# Editing a minibinder against an SCP2 domain-containing protein

The target was an SCP2 domain-containing protein from Alphaproteobacteria.

Target sequence: MSLDSITAEIRDKAQSMDANGKTIKIDFQGDGTIFIDGANTPPTVSNDDNDADVTLIISEENFEGLMDGSLNPQMAFMMGKLKIDGDMGLALKLGDLFS

Starting binder: SEEELREAEEKGPGEAFKFFLRQYQYATEEQRRETRRRIEEMARRGASDEEIVAAINHAFLEYARRALQ

In silico complex, binder last:
């Protein structure tokens, strides 16, 4: 998938997300970012590289695996393929993004 | 509790991950590192993804149970 395709899918999933007024970033480690701004209802999604309350650090390929179910999120997190920096309590909202 | 884990798993991988993260927050850094070592060894020995995920879920459920007592 491309960054644009992933962003569109995230934008769709974000329609039902409660981000509690916080910001979430997905950092594809040099392949772009997705920024979810929970100050809006529903949250807005862009590719801007802003500071966020919580950041997911993961390759684009591994993130696609989380979205299509080929990569288990607990395994990804424990094996270091998915890193979460910032508010871990807010990280709970990220489960809304996985299939 | 084990029942809550089963309910989260039935709802899908996103809910299962949310449940895992809630339990993870109760664990000490030592408990987190020890569990990582254990599951990495399981992977080297050829354990299935399902077996490894079960080990993760059980470990962190127990760590949370201890912390809340």

All structures and binding outcomes here were computed, not measured.

## F17L + F60Y

Binder F17, in helix 2, packed against target P73, Q74, F77 and F98, while F60, in helix 4, touched target M78. The variant was predicted to destabilize the complex greatly and was discarded. Y60 still met M78, but L17 lost Q74 and F77, suggesting that leucine was too small, although the tyrosine could also have contributed.

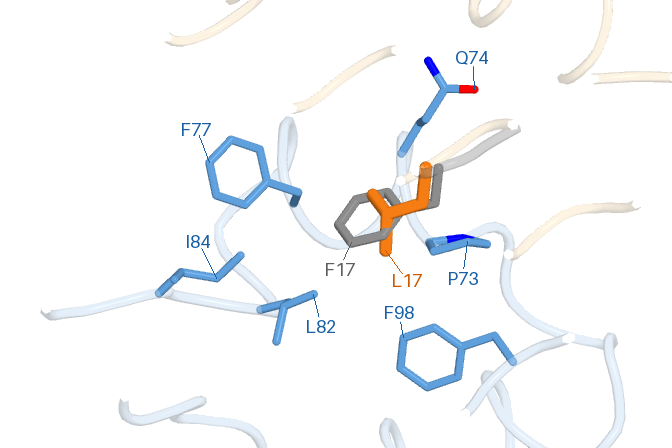
F17L near target P73, Q74, F77 and F98, with the old side chain gray, the new orange and target residues blue. Each close-up shows one of several predicted models, with close polar atoms joined by dashes; a bond that most other predictions lack is treated as absent in the text.

## P13N + T35V

Binder P13 rested on target S99, and T35, in helix 3, on target M78. Predicted to stabilize the complex, this pair became the working design. N13 packed on P73 and formed a backbone-to-backbone hydrogen bond with S99, while V35 stayed on M78. Replacing proline frees a backbone NH, and valine suits a greasy methionine, so either edit could have helped.

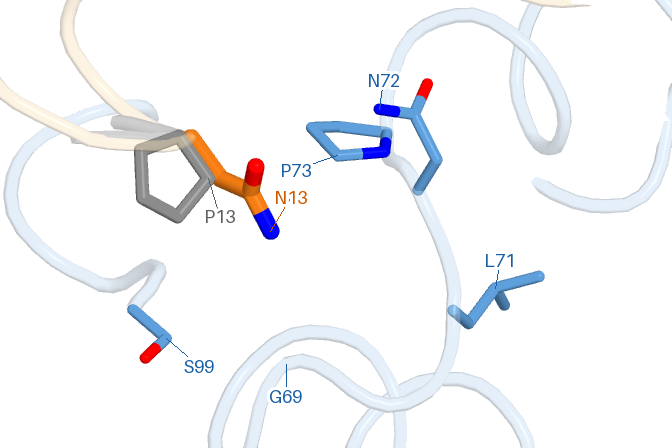
P13N beside target P73 and S99.

## F17M + R22K

Binder F17 now touched target P73, Q74, F77, I84 and F98, and R22 lay against target L92. These edits were predicted to destabilize the complex sharply and were dropped. M17 lost I84 and F98, and K22 made no lasting contact. Both slimmer side chains probably covered less nonpolar surface.

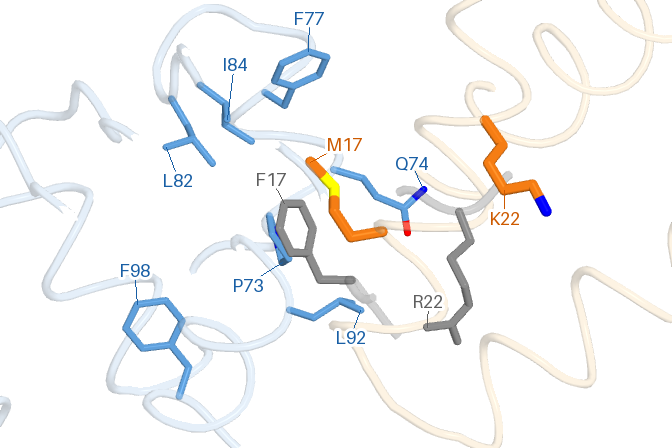
F17M and R22K with target F77, I84, L92 and F98.

## F17M + F60Y

Binder F17 again gave up its ring in the pocket lined by target F77, I84 and F98, this time alongside F60, which touched target M78. A large destabilization was predicted, leaving the working design unchanged. M17 lost I84, and although Y60 retained M78, binder I56 slipped off target Q74 and M75. Poorer pocket filling and disturbed helix 4 packing were both plausible causes.

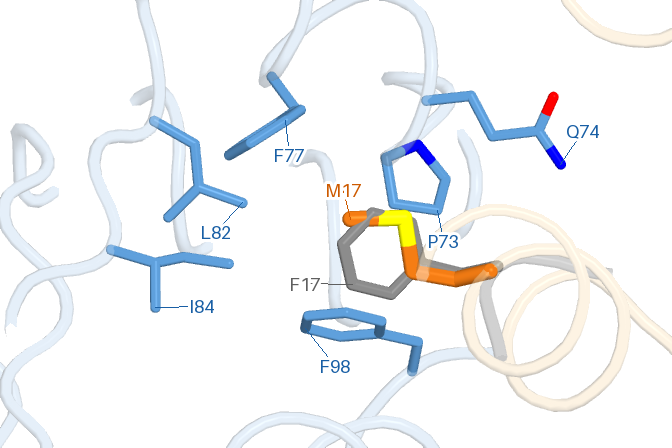
F17M among target P73, F77, I84 and F98.

## R36F + V53I

Binder R36 donated a hydrogen bond to the backbone of target M78, and V53 packed on target N72 and M75. The pair was predicted to destabilize the complex and was not kept. I53 preserved the valine's contacts, whereas F36 could only pack on M78, making the lost hydrogen bond the likelier cost.

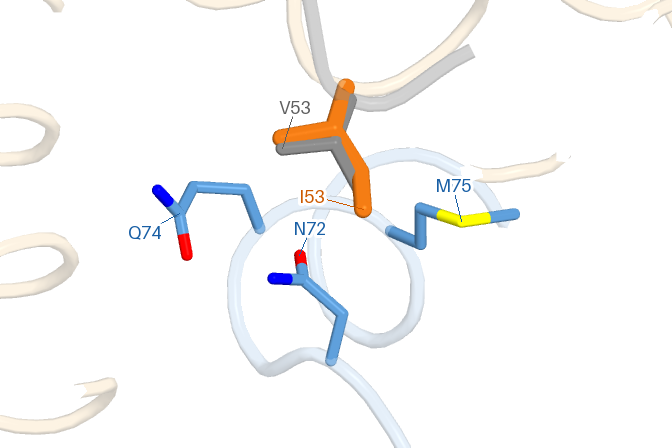
V53I next to target N72 and M75.

## G14Q + D49L

Binder G14 shared a backbone hydrogen bond with target S99, and D49, in helix 4, touched target M75. The variant was set aside after a prediction that it would strongly destabilize the complex. Q14 reached target G95, D96 and the F98 backbone, but neither it nor binder N13 bonded to S99. L49 shifted to target N72. A side chain at position 14 may have prevented the close approach that glycine allowed.

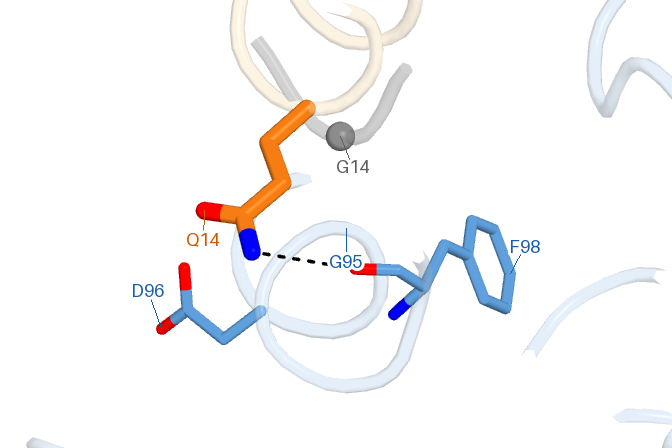
G14Q near target G95, D96 and F98.

## R32W + F60Y

Binder R32 only grazed target M78, against which F60 packed. Together the edits were predicted to destabilize the complex severely, and neither was retained. W32 settled on M78, while Y60 left it and merely brushed target Q74. Binder F17 and L21 both lost target F77, suggesting that the added bulk had displaced central packing.

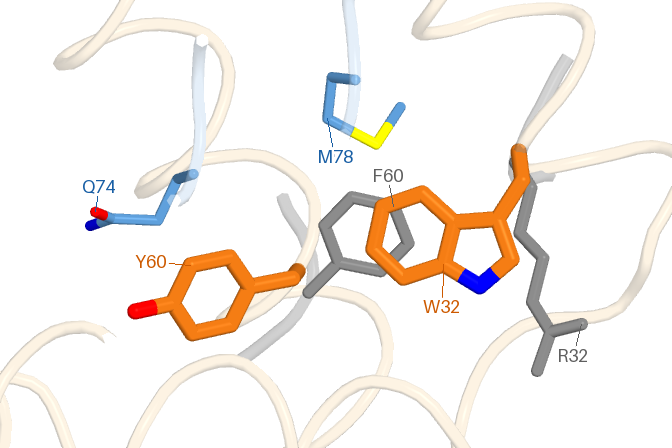
R32W and F60Y around target Q74 and M78.

## K18H + Y24F

Binder K18 packed on target L92 and G95 and formed a salt bridge with target D96. Y24, further along helix 2, touched target F77 and M78. This variant was predicted to destabilize the complex and was abandoned. F24 kept the tyrosine's contacts. H18, shorter than lysine and usually uncharged, bonded to the L92 backbone but lost the salt bridge, probably a poor exchange.

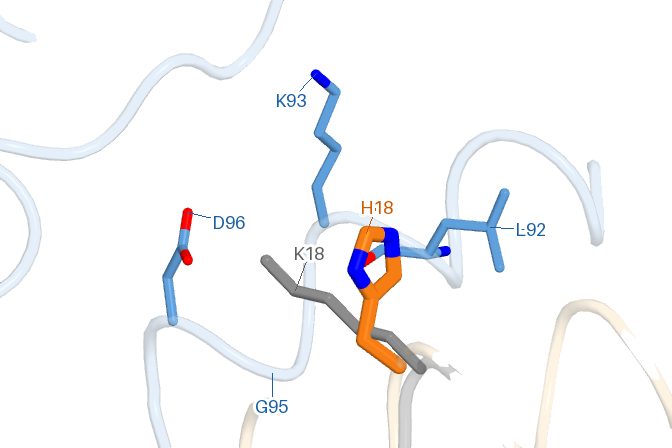
K18H beside target L92, G95 and D96.

## F17W + L61I

Binder F17 sat among target P73, Q74, F77, I84 and F98, whereas L61 had no regular target contact. The edits were predicted to stabilize the complex and entered the working design. W17 kept those neighbors, added target G95 and hydrogen-bonded to the backbone of target A91. With I61 still off the interface, the larger indole and its NH donor offered the likelier explanation.

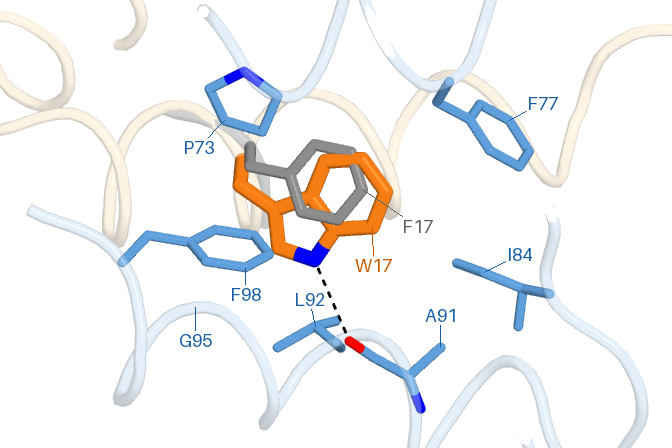
F17W among target F77, I84, A91, G95 and F98.

## W17F + F60Y

Binder W17, bonded to target A91, reverted to phenylalanine, and F60, on target M78, gained a hydroxyl. The prediction was a marked destabilization, so the working design stood. F17 lost G95 and the A91 bond, while Y60 remained on M78. The loss of tryptophan probably mattered, but every variant containing Y60 had fared very poorly, casting suspicion on that edit too.

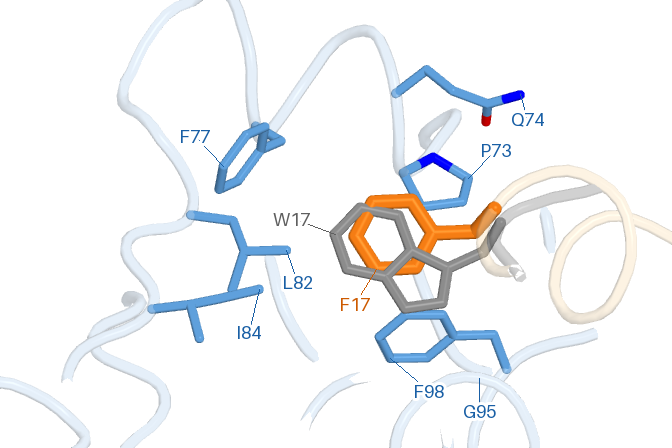
W17F with target F77, I84, G95 and F98.

## A16K + K18N

Binder A16 lay just within reach of target Q74, and K18 paired with target D96 while packing on L92 and G95. The variant was predicted to destabilize the complex substantially and went no further. K16 gained nothing, N18 held only a hydrogen bond to the L92 backbone, and binder N13 lost target P73 and S99. As with histidine, a backbone bond seemed unable to replace lysine's charge and reach.

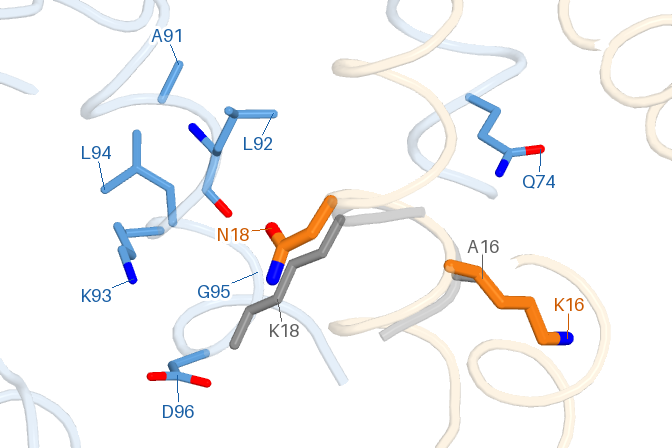
K18N and A16K near target Q74, L92 and D96.

## R32Q + D49E

Binder R32 skimmed target M78, and D49 rested on target M75. Predicted stability was essentially unchanged, and the edits were not adopted. Q32 remained marginal and E49 still touched M75, suggesting that these positions tolerated polar replacements.

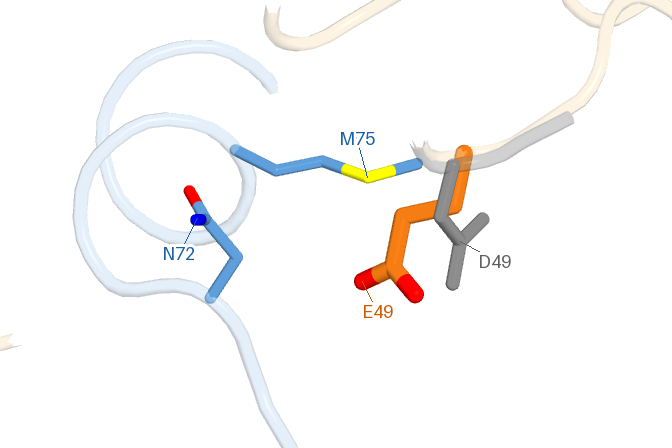
D49E beside target N72 and M75.

## Y24M + N57A

Binder Y24 spanned target F77 and M78, while N57, in helix 4, now only brushed target Q74. The pair was predicted to destabilize the complex and was left out. M24 kept F77 but lost M78, and A57 made no consistent contact. Losing the broad ring may have mattered, as may losing an amide able to bond with Q74.

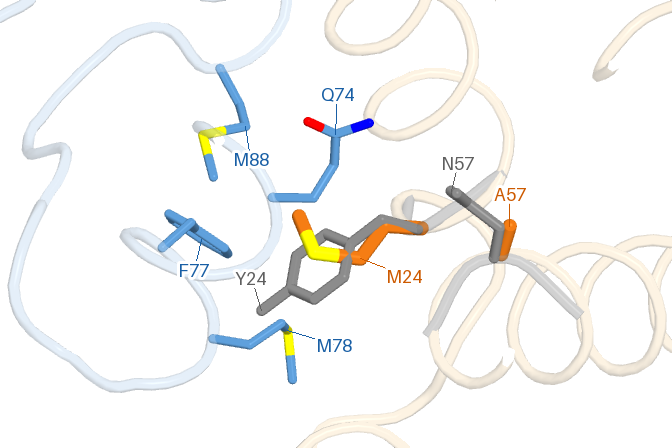
Y24M and N57A with target Q74, F77 and M78.

## K18Y + A43M

Binder K18 engaged target L92, G95 and D96, and A43, in helix 3, scarcely reached target M79. Destabilization was predicted, and the working design stayed as it was. Y18 touched only L92. M43 packed on M79, but binder I39 and I52 lost that residue. The missing salt bridge again offered a likely reason, with methionine apparently displacing existing packing.

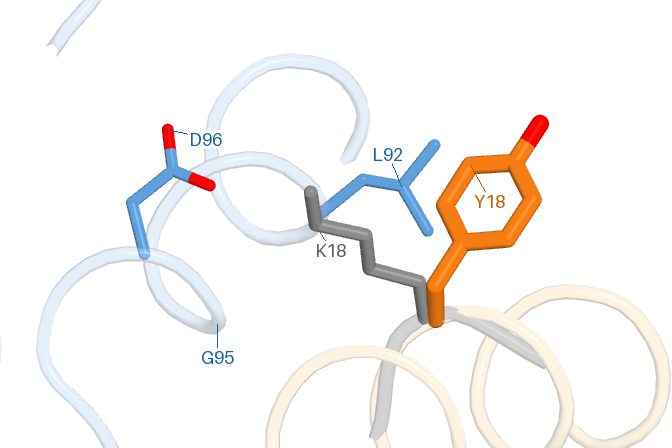
K18Y near target L92, G95 and D96.

## L21W + A54F

Binder L21 packed on target M88, A91 and L92, while A54, in helix 4, lay off the interface. This variant was predicted to stabilize the complex and became the working design. W21 extended to target F77 and I84 and hydrogen-bonded to the M88 backbone, and binder N57 regained its bond to target Q74. F54 stayed clear of the target, so the gain probably came from indole filling space that leucine had left open.

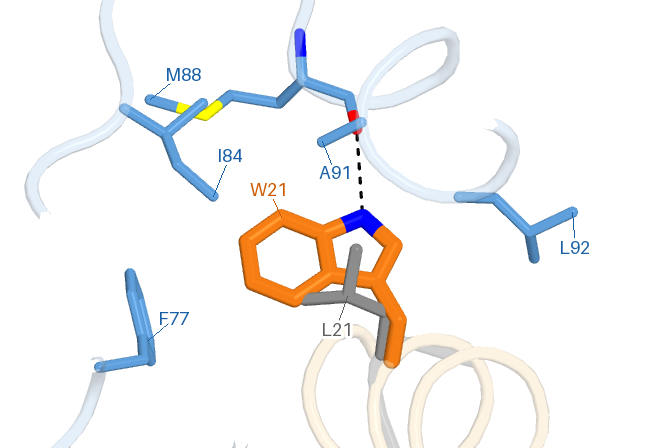
L21W among target F77, I84, M88, A91 and L92.

## F20I + Y24F

Binder F20 packed on target Q74, F77 and M78, with Y24 sharing F77 and M78. The edits were predicted to destabilize the complex greatly and were rejected. No reliable bound arrangement emerged, so contacts could not explain the result. F24 had preserved its packing earlier, which tentatively pointed to the smaller, branched I20.

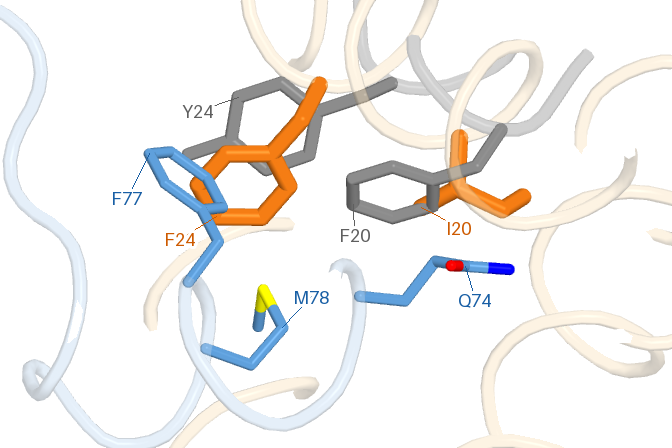
F20I and Y24F near target Q74, F77 and M78, with the variant laid onto the earlier design's pose.

## The resulting design

The best design carried P13N + F17W + L21W + T35V + A54F + L61I. Its interface was modelled with confidence, and it was predicted to form a far more stable complex than the starting binder.

Final binder: SEEELREAEEKGNGEAWKFFWRQYQYATEEQRREVRRRIEEMARRGASDEEIVFAINHAFIEYARRALQ

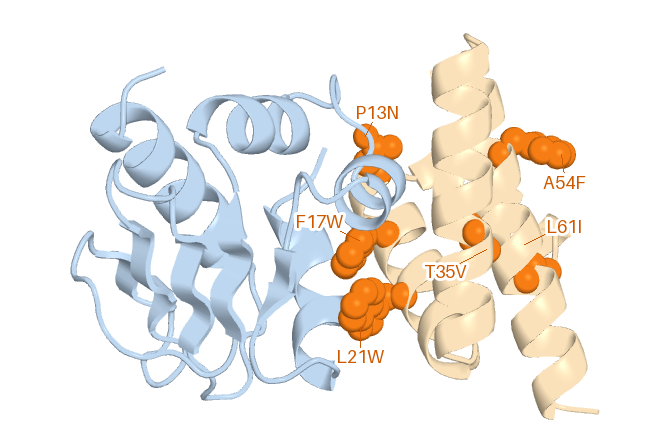
The whole final complex, with the target pale blue, the binder pale orange and side chains that differ from the start as orange spheres.

## What this target wants from a binder

Since edits came in pairs, preferences at single positions remained inferences. The predictions favored large aromatics on binder helix 2, especially tryptophans at 17 and 21, which covered the nonpolar surface around target F77 and I84 while bonding to the target backbone. Binder F20 and Y24 extended that cover to target M78.

Around target M75, M78 and M79, the favored design placed nonpolar V35, I39, I52, V53, I56 and F60. Its polar anchors were binder K18 to target D96, R36 to the target M78 backbone and N57 to target Q74, with N13 and G14 allowing a close approach to target S99.

The predictions disfavored variants that shrank binder position 17, replaced the ring at 20, changed Y24, removed the charge at 18 or 36, added a side chain at 14 or put tyrosine at 60. New contacts tended to accompany predicted gains when the central packing and the salt bridge survived.